# Reading mutations in a minibinder against 6-carboxy-5,6,7,8-tetrahydropterin synthase

The target, 6-carboxy-5,6,7,8-tetrahydropterin synthase from Candidatus Thioglobus sp.: MFVLKIVTDFASAHSLRDYPGDCARLHGHNWTVEMLVESEVLNDVGIAIDFREIKKQTKAVAKRLDHQYLNDIAPFDKLNPTAENIAKYFYEEVGQLINNQDVRVREVIIWETSRASVSYSQGKS

The starting binder, a 92-residue miniprotein: GEEEEEEEELEEEFKQLMVIVEVFYYEILERETDKEKYRRLYKEVYSRMSKREAARDYGSEFLEKFNEILEEYVKNGQKDPDKFFNDLLDLL

Predicted complex (target, then binder):
């Protein structure tokens, strides 16, 4: 099993709906996205998937959120823009772009600060 | 202690507000046609924020006023970037 990892970032503002105390307050974060992709298969030159392809698709998803007030953009106009929901969003959206019979998104790690992160994964065994 | 924890909370809050200003600036710059005006406004705002950060010149009352400017901007649908920048400059 090969696991490839790329790291990218984006910045956003958000508010958490129905959060006790400060639910109306804005928060700003420079988010770090770690995208982990797995494969058991190498091509003829010994590559599972090009790092540039993972980076391209992860950055494309990040661009949708970058320098935005997340509460005004889908799906976060209805779903609270929590670190957990953002991690799941990247997992699902990048998976739709790169998953195939040989290659799949394994895990997304979202750092809200340099010291706090959320990991999302599915079907890990 | 308690005083050191309060200072850490204020510092973290100020840094979050600085990130929000940057987020709004880049969004404004992307959609507005008079880009040079907003580059000059942000350059001055950024300079003042950086000076306050280095001097630790931010108390809870200042941070509340800072947050109010940012919240008003989003509450009004991000429709008045000139007021947003002018209010920031008046505060900073």
């Amino acid at each position: 099993m090969f696991v490839l990892k790329i790291v990218t970032d984006f910045a956003s503002a958000h508010s958490l709906r129905d959060y006790p105390g400060d639910c109306a307050r804005l928060h700003g974060h420079n988010w770090t996205v770690e995208m982990l992709v797995e494969s058991e298969v190498l091509n003829d030159v010994g590559i599972a998937i090009d790092f540039r392809e993972i980076k391209k698709q992860t950055k494309a998803v990040a661009k949708r959120l970058d320098h935005q007030y997340l509460n005004d953009i889908a799906p976060f106009d209805k779903l609270n823009p929590t670190a957990e929901n953002i991690a799941k969003y990247f997992y699902e959206e990048v998976g739709q772009l790169i998953n195939n019979q040989d290659v799949r998104v394994r895990e997304v790690i979202i750092w809200e600060t340099s010291r706090a992160s959320v990991s999302y994964s599915q079907g890990k065994s | 202690g308690e005083e050191e924890e309060e200072e850490e909370e204020l510092e973290e809050e100020f840094k979050q507000l600085m990130v929000i200003v940057e987020v709004f600036y880049y969004e404004i710059l992307e959609r507005e046609t008079d880009k040079e005006k907003y580059r000059r406004l942000y350059k001055e705002v950024y300079s003042r924020m950086s000076k306050r950060e280095a001097a630790r010149d931010y108390g809870s009352e200042f941070l509340e006023k800072f947050n109010e400017i940012l919240e008003e901007y989003v509450k009004n649908g991000q429709k008045d970037p000139d007021k947003f920048f002018n209010d920031l400059l008046d505060l900073l």

The site includes the target's strand residues Ala11 to Ala13 and His27 to Asn30, and its loop residues Arg25, Leu26 and His67 to Tyr69. The binder meets it with its first and third helices. All structures and binding outcomes here are computed, and none is measured. Each candidate is compared with the parent sequence, the best design up to that point.

## E27M

Q: Binder Glu27, in the first helix, only grazes target His67 and Gln68. What does methionine do there?

A: Predicted affinity rises sharply, and E27M is carried forward. Met27 packs against target Gln68 and Tyr69. A flexible nonpolar chain probably covers this surface without the cost of stripping water from a carboxylate.

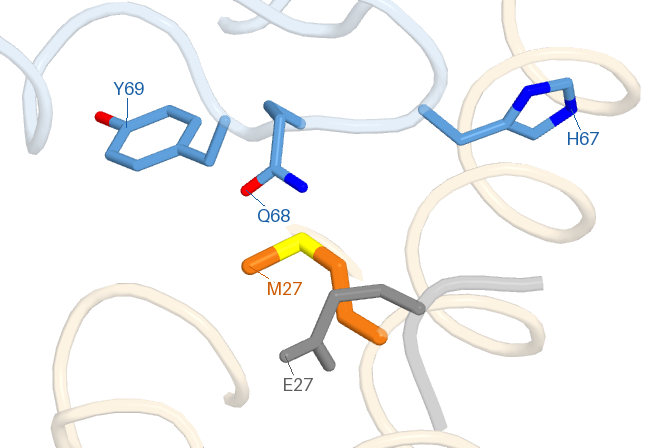
E27M beside target His67, Gln68 and Tyr69, with the old side chain gray, the new one orange and target residues blue. Here and below, any dashes link polar atoms that lie close in one sampled model; the description keeps to bonds found in a majority of the models.

## Q78F

Q: Binder Gln78, in a loop, hydrogen-bonds to target Asp72. How does phenylalanine compare?

A: The candidate is predicted to bind more tightly and becomes the parent sequence. Phe78 rests against target Tyr69, and this aromatic packing seems worth more than the lost hydrogen bond.

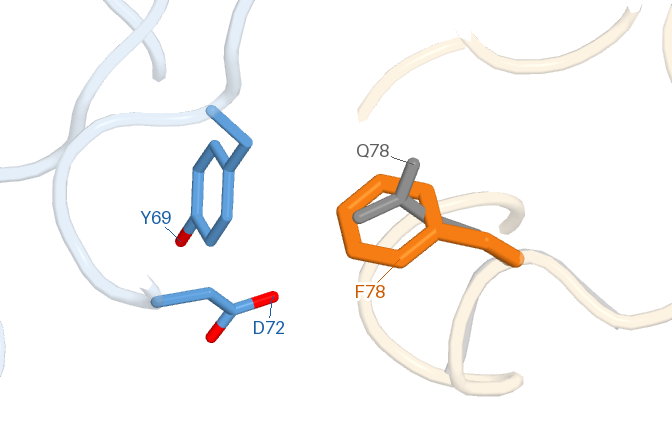
Q78F with target Tyr69 and Asp72.

## Y26R

Q: Binder Tyr26, in the first helix, lies against target His67. What happens with arginine?

A: Predicted affinity falls steeply, so tyrosine stays. Arg26 still meets target His67, but the binder shifts: its Ile20 loses target Ala13 and Gly28, and its Val23 loses target Ala11. The rigid ring may help seat the helix in a way a flexible, charged chain cannot.

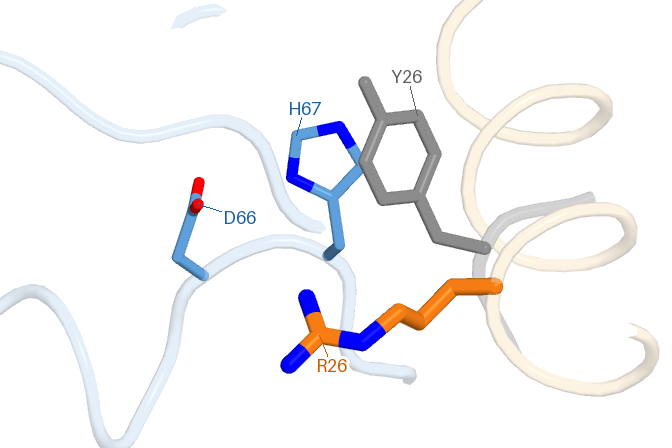
Y26R with target Asp66 and His67.

## V19N

Q: Binder Val19, in the first helix, packs against target Gly28 and His29. What if it becomes asparagine?

A: The mutation is expected to hurt badly and is dropped. Asn19 only brushes target Gly28 and Asn30. Its polar amide is probably a poor substitute for valine's snug nonpolar contact.

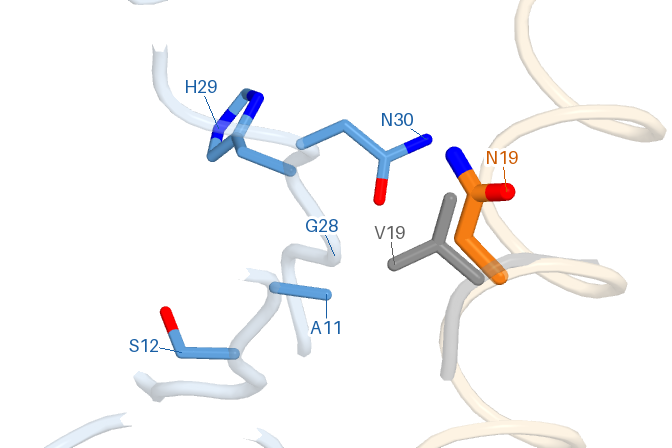
V19N with target Gly28, His29 and Asn30.

## V23L

Q: Binder Val23, in the first helix, touches target Ala11, Ser12, Ala13, His67 and Gln68. How does leucine fare?

A: It is predicted to bind far more weakly, and valine stays. No reliable bound arrangement emerges, so there are no new contacts to read. Valine's enclosed setting suggests that a longer side chain has no room.

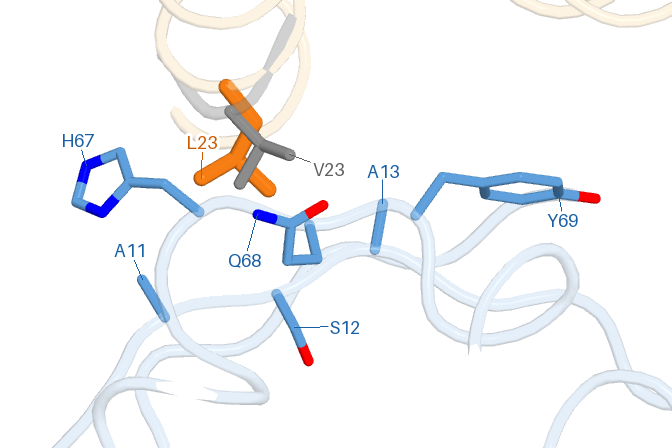
V23L with target Ala11 to Ala13 and His67 to Tyr69.

## N67Q

Q: Binder Asn67, in the third helix, makes faint contact with target Arg25 and Leu26. What does glutamine change?

A: N67Q is computed to be favorable and joins the parent sequence. Gln67 packs against target Arg25 and hydrogen-bonds to the backbone of target Leu26, presumably because the extra methylene brings its amide within reach. Binder Glu71 also gains a salt bridge to target Arg25, and binder Gln16 a hydrogen bond to the backbone of target Gly28.

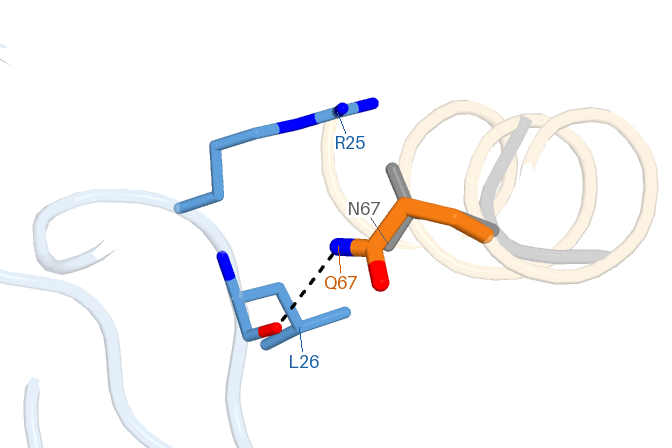
N67Q with target Arg25 and Leu26.

## Q16F

Q: Binder Gln16, in the first helix, has that bond to target Gly28 and leans on target His27. What follows from phenylalanine?

A: The candidate scores below the parent sequence and is set aside. Phe16 packs against target His27 and Thr113, which apparently does not repay the lost hydrogen bond.

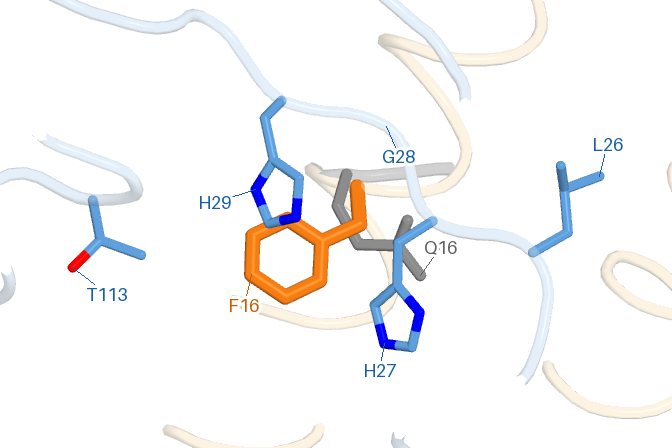
Q16F with target His27, Gly28 and Thr113.

## I20V

Q: Binder Ile20, in the first helix, contacts target Ala13, Leu26, His27 and Gly28. Where does valine leave things?

A: Predicted affinity is about the same, and isoleucine stays. Val20 loses target Gly28 but keeps the other partners, so a slightly smaller branched side chain seems sufficient.

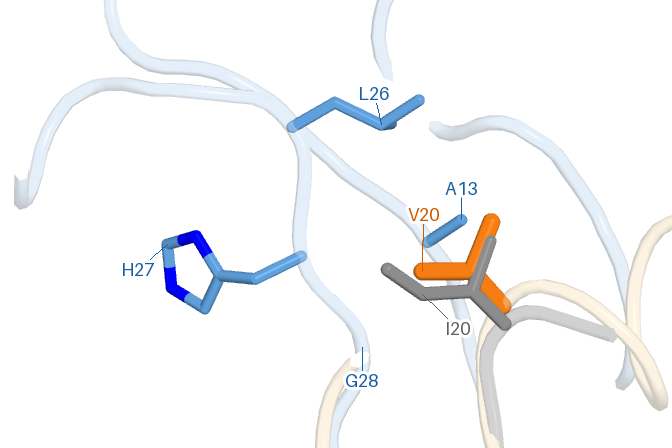
I20V with target Ala13, Leu26, His27 and Gly28.

## E8S

Q: Binder Glu8, early in the first helix, forms a salt bridge with target Arg115. What is the effect of serine?

A: The candidate scores level with the parent sequence, which stands. Ser8 has no lasting contact with the target. The bridge probably adds little, as is common where water competes for both charges.

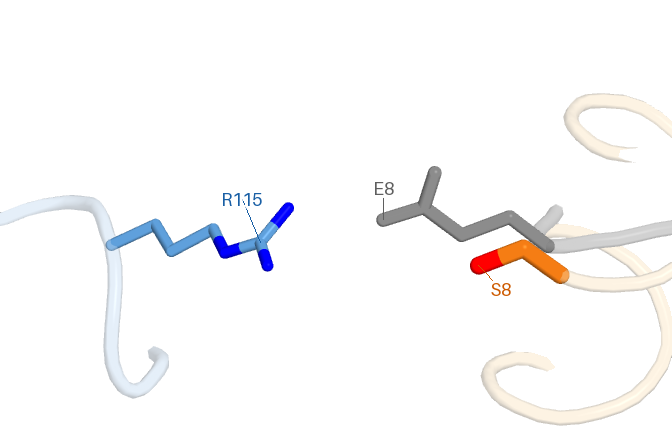
E8S with target Arg115.

## Q16D

Q: Binder Gln16 again, against target His27 and bonded to the backbone of target Gly28: what about aspartate?

A: This is computed to be strongly unfavorable, and glutamine remains. Asp16 holds no consistent target contact. It is shorter and charged, and like phenylalanine it lacks a side-chain hydrogen-bond donor, which may explain both results.

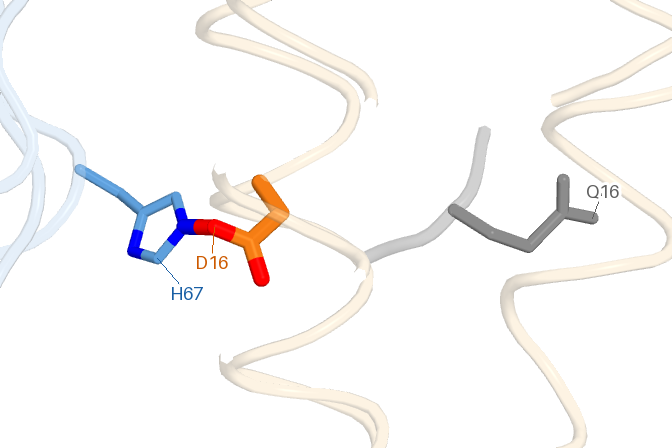
Q16D with target His67, the parent binder overlaid on the candidate's pose.

## E68L

Q: Binder Glu68, in the third helix, just skims target Arg25. What does leucine do?

A: Predicted binding hardly moves, and the mutation is not kept. Leu68 likewise only skims target Arg25, so the position is probably too peripheral for a nonpolar group to bury much surface.

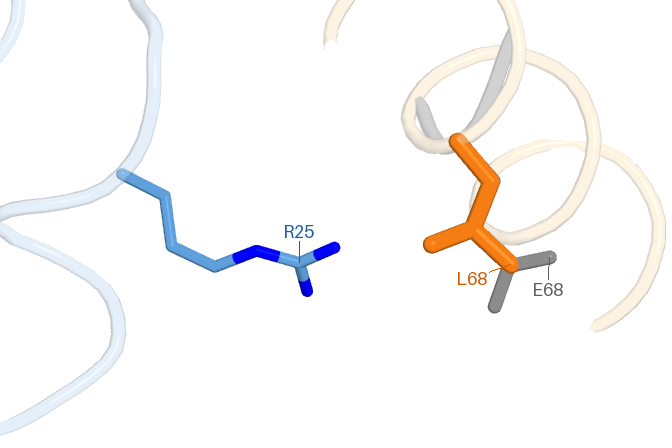
E68L with target Arg25.

## F24S

Q: Binder Phe24, in the first helix, sits against target Ala13 and Leu26. How does serine compare?

A: Predicted affinity falls, so phenylalanine stays. Ser24 makes no stable target contact, while binder Ile20 loses target Ala13 and binder Val23 loses target Ala11. The ring likely both covers this nonpolar patch and steadies its neighbors.

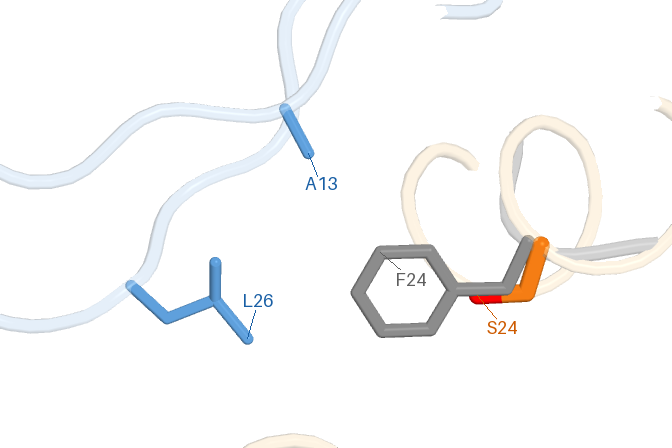
F24S with target Ala13 and Leu26.

## V19F

Q: Back at binder Val19, against target Gly28 and His29, what happens with phenylalanine?

A: V19F is predicted to bind more weakly and is left behind. Phe19 adds target Ala11 and Asn30 to valine's partners, but binder Ile20 loses target Ala13 and Gly28. The ring may prop the helix away. Together with V19N, this suggests the position suits something both small and nonpolar.

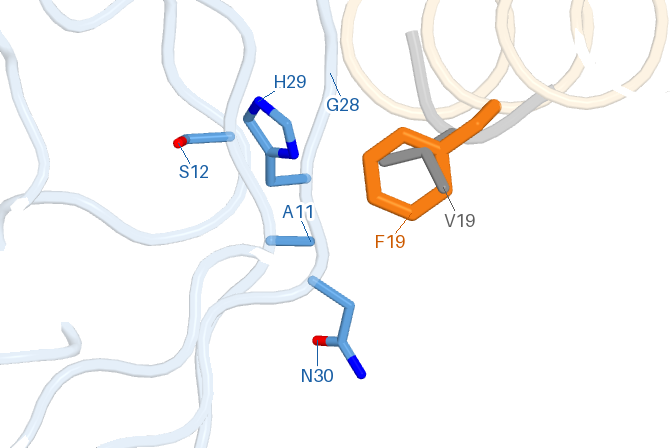
V19F with target Ala11, Gly28, His29 and Asn30.

## F78W

Q: Binder Phe78, in its loop, packs against target Tyr69. What does tryptophan do in its place?

A: The two score about alike, and phenylalanine is retained. Trp78 keeps that packing and hydrogen-bonds to target Asp72. As with Q78F, the ring contact seems to matter more than this bond.

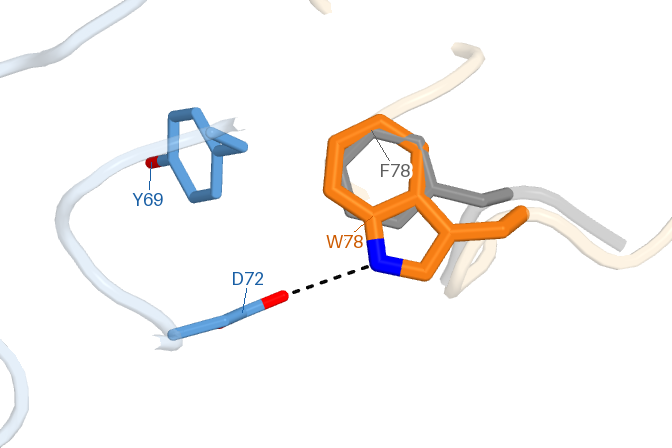
F78W with target Tyr69 and Asp72.

## E71R

Q: Binder Glu71, in the third helix, forms a salt bridge with target Arg25 and touches target Leu26. What comes of reversing its charge?

A: Predicted affinity is essentially unchanged, and glutamate stays. Arg71 packs against target Ala24 and Leu26, close to the like charge of target Arg25. Binder Glu13 picks up a salt bridge to that arginine, which may compensate.

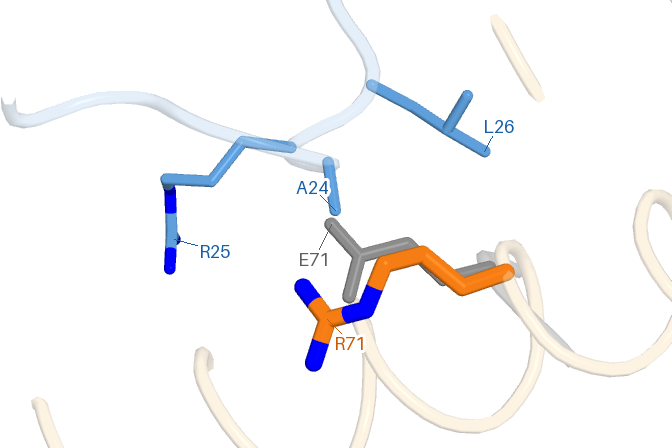
E71R with target Ala24, Arg25 and Leu26.

## E22S

Q: Binder Glu22, in the first helix, both packs against and hydrogen-bonds to target His67. How does serine fare?

A: It is expected to make little difference and is not adopted. Ser22 keeps the hydrogen bond without the packing, so a small polar group appears adequate.

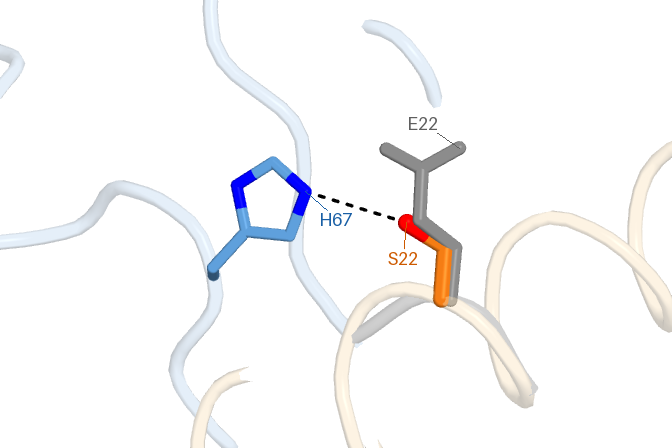
E22S with target His67.

## The resulting design

The best design carries E27M, N67Q and Q78F. It is predicted to bind far more tightly than the starting binder, with a confidently modelled interface.

Its sequence: GEEEEEEEELEEEFKQLMVIVEVFYYMILERETDKEKYRRLYKEVYSRMSKREAARDYGSEFLEKFQEILEEYVKNGFKDPDKFFNDLLDLL

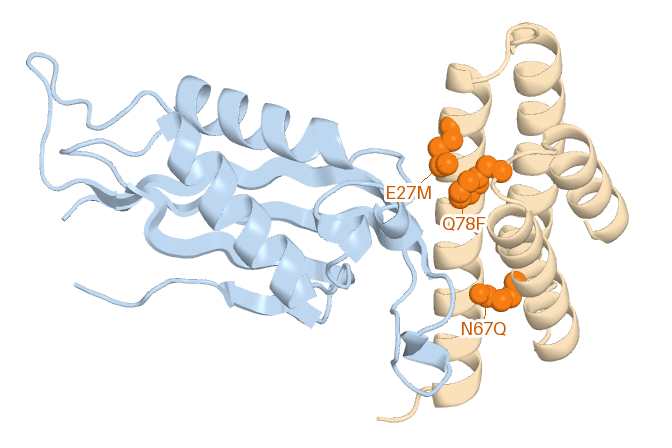
The final complex, with the target pale blue, the binder pale orange and side chains that differ from the start as orange spheres.

## What this target wants

The predictions favor a closely fitted, largely nonpolar face on the binder's first helix. That means valine at binder positions 19 and 23, isoleucine or valine at 20, phenylalanine at 24 over target Ala13 and Leu26, and tyrosine at 26 against target His67. Around target Tyr69, they favor methionine at binder position 27 and an aromatic ring at 78.

The polar contacts that appear to count run from binder Gln16 and Gln67 to the target backbone at Gly28 and Leu26. Binder positions 8, 22, 68 and 71 each tolerate the substitution tried, so the salt bridges of Glu8 and Glu71 look individually dispensable.

The predictions argue against extra bulk at binder positions 19 and 23, small polar residues at 19 and 24, arginine at 26, and trading the amide at 16 for a ring or a short acid.